Interviewer: The target is a 2Fe-2S ferredoxin-type domain-containing protein from Parachlamydiaceae: MPSLISLRNKKIYHIKQGLELLKAYQLNCSLPFRFGCTKGLCAVCAIKVVKGMENLSKKTQEETATLTTKRLDANYRLACQCAIFGEVVID

The starting nanobody is: QVQLVESGGGLVQAGGSLRLSCAVSGRTISDYYYGWFRQAPGKEREFVAGIIWSIGVTYVADSAKGRFTISRDNAKNSVYLQMDSLKPEDTALYYCAAGDYRRIHDIDSADEFDYWGQGTQVTVSS

Designer: The structures are computed, so every effect on binding is a prediction rather than a measurement.

Interviewer: Numbering each chain sequentially, what about tyrosine in place of the binder's Thr58, with tryptophan in place of Asp106?

Designer: Predicted binding is weaker, so the starting design remains the reference. In CDR2, Thr58 only grazes target Leu7, while Asp106 in CDR3 forms a salt bridge with target Lys11. Tryptophan cannot keep that charge pair, but the mutant has no reliable pose to show which mutation matters.

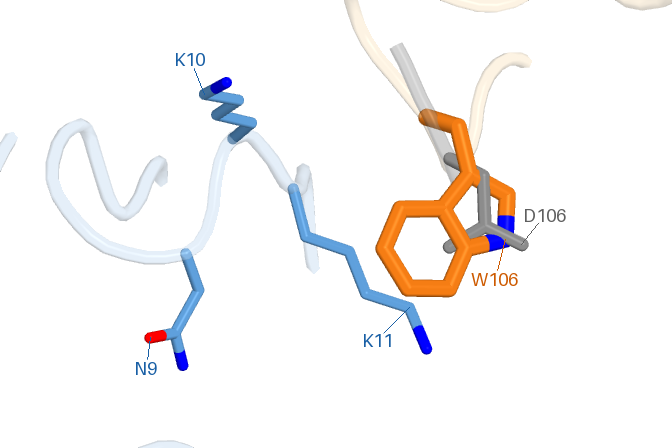
Tryptophan (new, orange) in place of binder Asp106 (old, gray), with target Asn9, Lys10 and Lys11 (blue). Each close-up shows one of several predicted models, with close polar atoms joined by dashes; some don't hold up in repeat predictions, and the text doesn't count them.

Interviewer: And proline in place of Arg103, with leucine in place of Ile107, both in CDR3?

Designer: Computed binding goes down sharply. Arg103 only brushes target His14, whereas Ile107 lies against target Lys10 and Ile12 and hydrogen-bonds to Lys10, backbone to backbone. Proline might distort the loop, though the pose is uncertain and either mutation could be responsible.

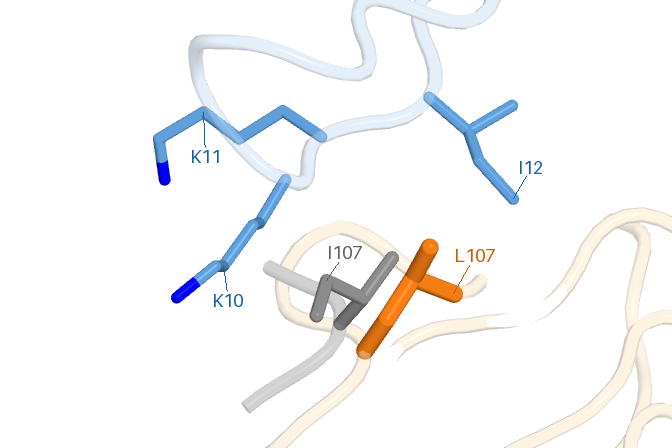
Leucine in place of binder Ile107, beside target Lys10, Lys11 and Ile12.

Interviewer: What about leucine in place of both Tyr59 and Ile104 in the binder?

Designer: They are predicted to be tolerated, with no clear gain, so the reference stays. Leu59 in CDR2 keeps tyrosine's contacts with target Leu7 and Lys10, suggesting the ring is dispensable. Position 104 trades a backbone hydrogen bond to target His14 for packing against target Ile12.

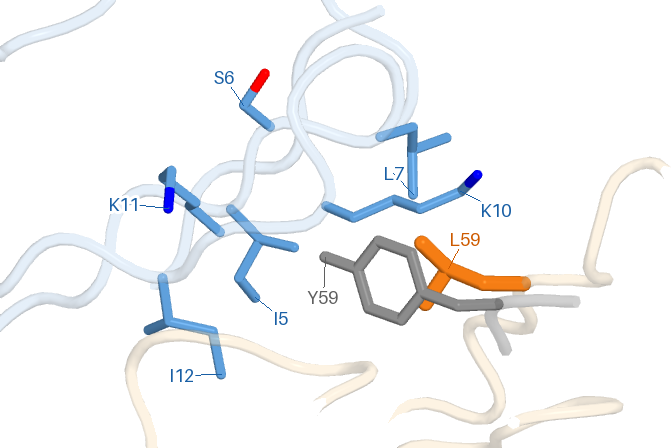
Leucine in place of binder Tyr59, near target Leu7 and Lys10.

Interviewer: Suppose the binder has tryptophan in place of both Ile52 and Ile107?

Designer: It is predicted to bind more weakly. Ile52 in CDR2 rests on target Ile5, and Ile107 also lies against strand residues. The bulky rings may not fit there, though no dependable pose confirms this.

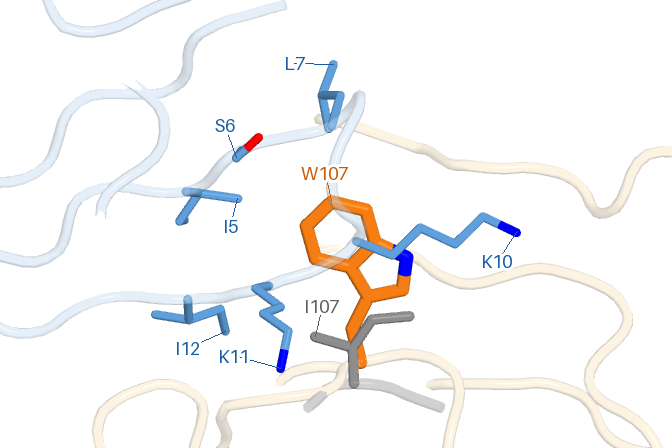
Tryptophan in place of binder Ile107, near target Ile5, Lys10 and Ile12.

Interviewer: How does CDR3 take tyrosine in place of Ile104 and serine in place of Ile107?

Designer: That pair is predicted to be severely damaging. Small, polar serine would probably lose the nonpolar packing against target Lys10 and Ile12, and tyrosine could disturb the backbone bond to target His14. The mutant's placement is too uncertain to tell.

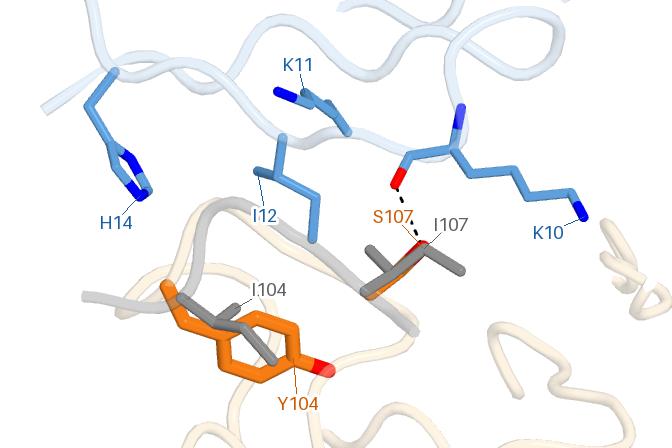
Tyrosine and serine in place of binder Ile104 and Ile107, with target Lys10, Ile12 and His14.

Interviewer: And leucine in place of binder Ile55, with isoleucine in place of Asp106?

Designer: Computed binding goes down. Ile55 in CDR2 contacts target Glu87 and makes a backbone hydrogen bond to target Lys51. Leucine branches differently, and isoleucine at 106 cannot form the salt bridge. Either could matter, and no trustworthy pose emerges.

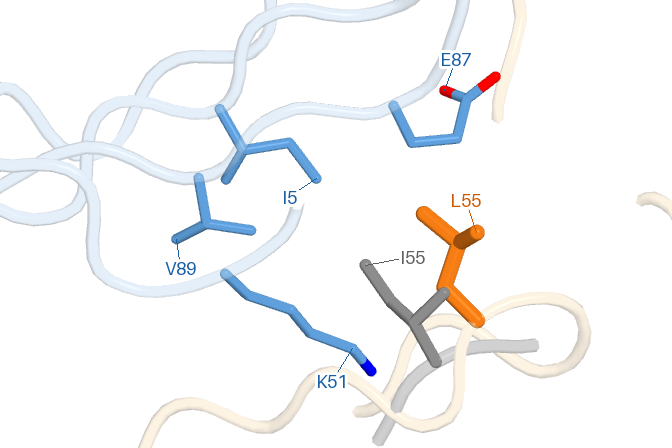
Leucine in place of binder Ile55, near target Lys51, Glu87 and Val89.

Interviewer: At those same positions, what about tyrosine in place of Ile55 and tryptophan in place of Asp106?

Designer: Predicted binding is again weaker, and the pose unresolved. Added bulk near target Glu87, or the lost charge pairing with target Lys11, might explain it.

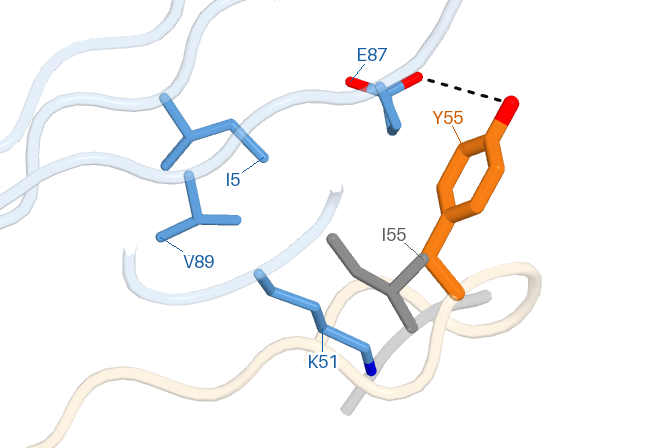
Tyrosine in place of binder Ile55, near target Lys51, Glu87 and Val89.

Interviewer: What happens in CDR3 with tyrosine in place of Arg102 and phenylalanine in place of Ile107?

Designer: The mutant is predicted to bind more weakly. Arg102 has a backbone hydrogen bond to target His14, which tyrosine could in principle keep. Phenylalanine may crowd target Lys10 and Ile12, but without a settled pose that remains a guess.

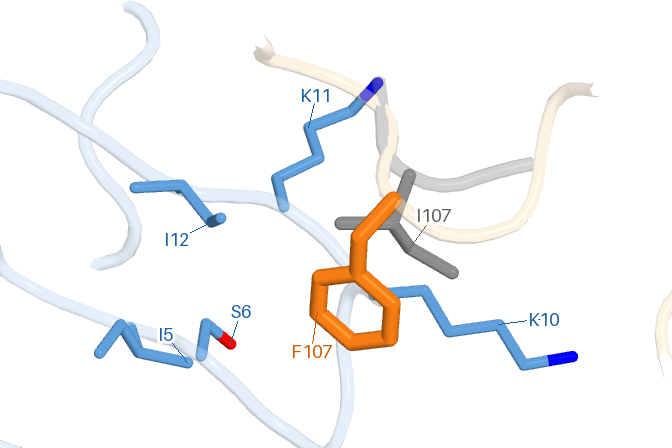
Phenylalanine in place of binder Ile107, near target Ile5, Lys10 and Ile12.

Interviewer: And tyrosine in place of binder Ile52, alone?

Designer: Computed binding goes far down, and here a single mutation is responsible. Ile52 meets target Ile5, one branched hydrocarbon against another. The mutant cannot be placed reliably, but I infer that this spot has little room for a large ring.

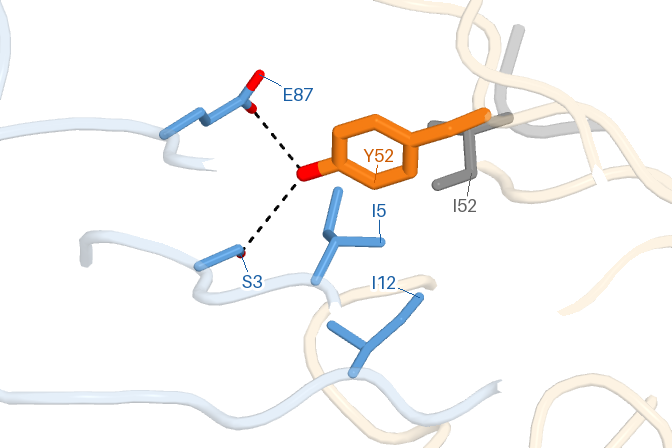
Tyrosine in place of binder Ile52, near target Ser3, Ile5 and Ile12.

Interviewer: What of methionine in place of His105 and tyrosine in place of Ile107 in CDR3?

Designer: Together they are predicted to be damaging. His105 lies against target Lys11 and Tyr13, and both its backbone and side chain hydrogen-bond to the backbone of target Ile12. Methionine would give up the side-chain bond, and a ring at 107 may fit poorly, though the geometry is unclear.

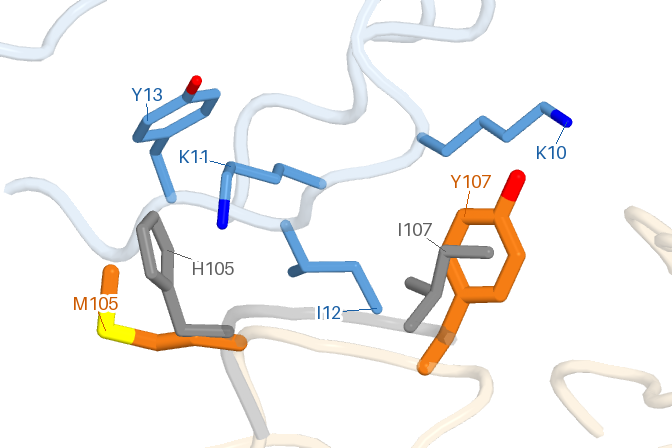
Methionine and tyrosine in place of binder His105 and Ile107, along target Lys10 to Tyr13.

Interviewer: In CDR2, how about valine in place of Ile55 and methionine in place of Tyr59?

Designer: Predicted binding is about the same, so the starting design is still the reference. Val55 keeps the backbone bond to target Lys51 but loses target Glu87, while Met59 keeps target Leu7 but loses target Lys10. Binder Ile107 gains contact with target Lys11, which may compensate.

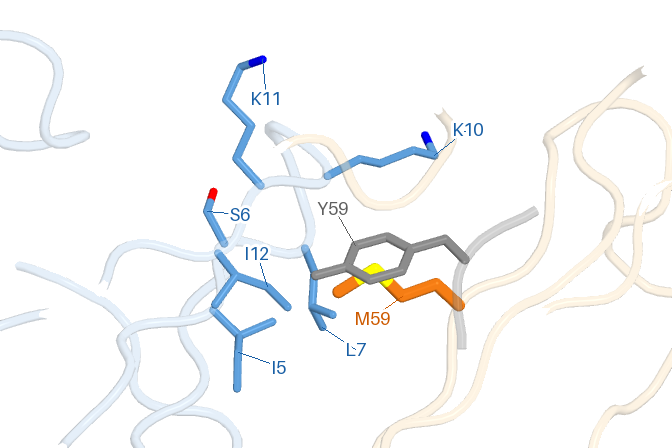
Methionine in place of binder Tyr59, near target Leu7 and Lys10.

Interviewer: And asparagine in place of Tyr101, with leucine in place of Ile104, in CDR3?

Designer: Predicted binding is much weaker, with no convincing pose. Tyr101 sits against target Ile12 and Glu87 and hydrogen-bonds to the glutamate. Since Leu104 is tolerated in another pairing, I suspect the loss of the ring, whose surface asparagine cannot replace.

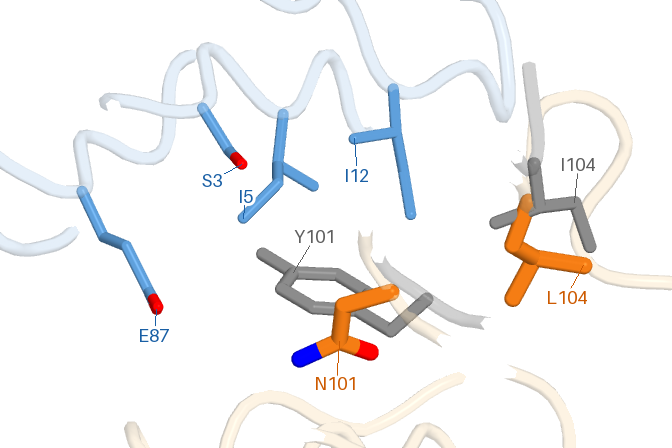
Asparagine and leucine in place of binder Tyr101 and Ile104, with target Ile12 and Glu87.

Interviewer: What about aspartate in place of binder Gly56, with leucine in place of Ile107?

Designer: This mutant is predicted to bind more tightly and becomes the reference. In CDR2, Gly56 has no steady contact, while Asp56 just reaches target Lys51, perhaps adding charge attraction. Leu107 preserves isoleucine's contacts, and binder Ile104 gains packing against target Ile12. However, binder Tyr59 loses target Leu7, and binder His105 loses target Lys11 and its side-chain bond to Ile12, so the contacts don't clearly explain the gain. The result does cast suspicion on proline in the earlier Leu107 mutant.

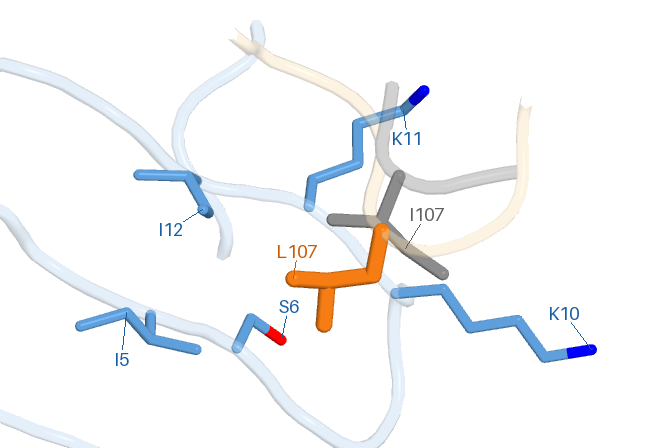
Leucine in place of binder Ile107, near target Ile5, Lys10 and Ile12.

Interviewer: On that reference, what does leucine in place of Tyr101 do?

Designer: Computed binding goes down, so tyrosine stays. Leucine only skims target Ser3, Ile12, His14 and Glu87. The hydrogen bond to Glu87 disappears, as does binder Ile55's packing against it. Being hydrophobic is apparently not enough at 101.

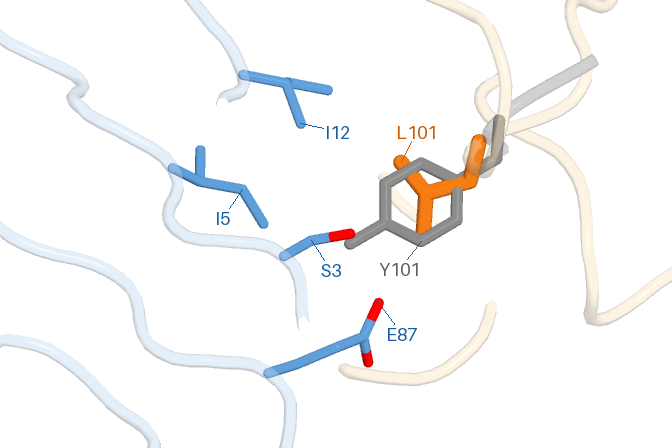
Leucine in place of binder Tyr101, near target Ser3, Ile12 and Glu87.

Interviewer: And valine in place of Asp108 in CDR3?

Designer: That is predicted to be advantageous, and it joins the reference. Aspartate hardly reaches target Lys10, whereas valine settles against it. Lysine has a long hydrocarbon stem below its charge, which probably makes a nonpolar neighbor useful here.

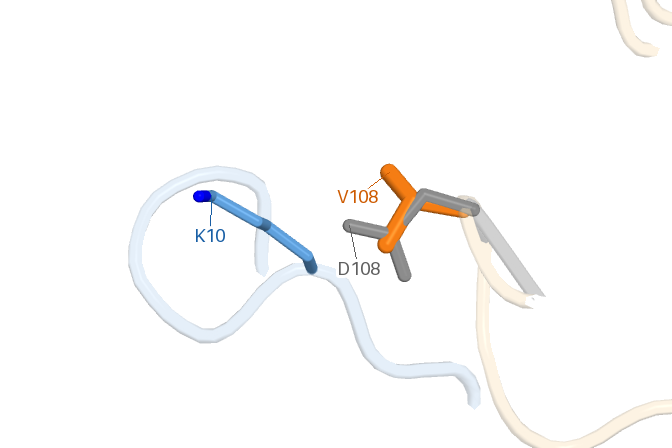
Valine in place of binder Asp108, beside target Lys10.

Interviewer: What about phenylalanine in place of binder Tyr101, with serine in place of Asp106?

Designer: Predicted binding is stronger, and both mutations are kept. Phe101 gives up the hydrogen bond but still packs against target Ile12 and Glu87, and adds target Ser3 and Ile5. Binder Leu107 now meets Ile5 too. Ser106 loses the salt bridge and only brushes target Lys10, Lys11 and Ile12. Broader packing may outweigh the lost polar bonds, though neither mutation can be credited alone.

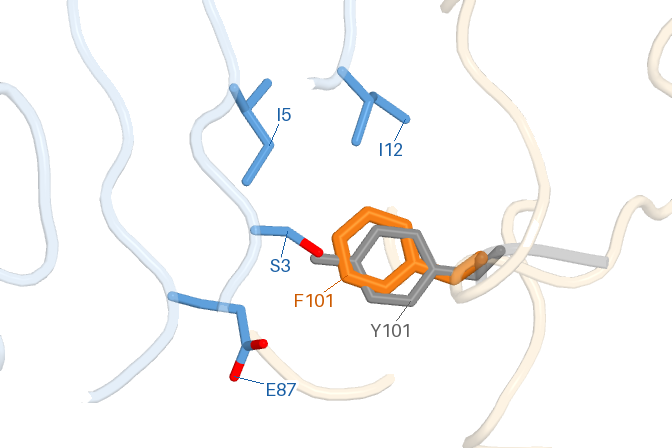
Phenylalanine in place of binder Tyr101, near target Ser3, Ile5, Ile12 and Glu87.

Interviewer: Which design is best overall?

Designer: The one carrying Asp56, Phe101, Ser106, Leu107 and Val108. Its interface is modeled with confidence, and its predicted binding is far stronger than at the start: QVQLVESGGGLVQAGGSLRLSCAVSGRTISDYYYGWFRQAPGKEREFVAGIIWSIDVTYVADSAKGRFTISRDNAKNSVYLQMDSLKPEDTALYYCAAGDFRRIHSLVSADEFDYWGQGTQVTVSS

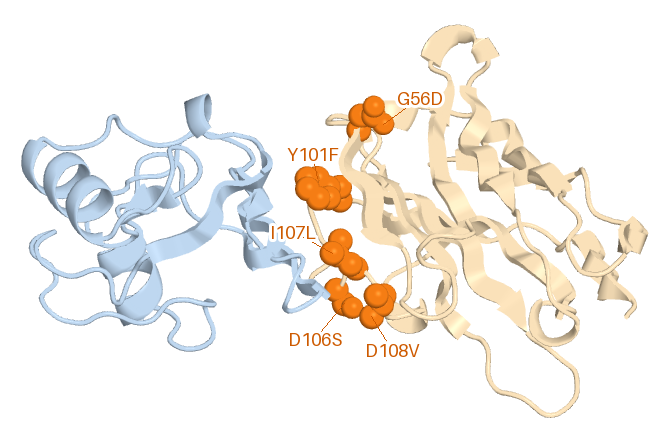
The final complex, with the target pale blue, the binder pale orange and the mutated side chains as orange spheres.

Interviewer: So what does this target want from a binder?

Designer: The predictions favor backbone pairing surrounded by well-fitted nonpolar side chains. In CDR3, Leu107 and His105 pair with the backbone of target Lys10 and Ile12, while Arg102 and Ile104 make backbone bonds to target His14. They favor an aromatic ring at binder 101 and leucine at 107, both over target Ile5 and Ile12, and valine at 108 against target Lys10.

In CDR2, Ile52 covers target Ile5, Ile55 meets target Lys51 and Glu87, Val57 touches target Val89, and Tyr59 rests on target Lys10. Positions 55 and 59 accept some other nonpolar residues, and the salt bridge from 106 appears dispensable.

The predictions argue against tyrosine at binder 52 and against removing the ring at 101. Aromatics or serine at 107 also look unfavorable, although that evidence comes only from paired mutations.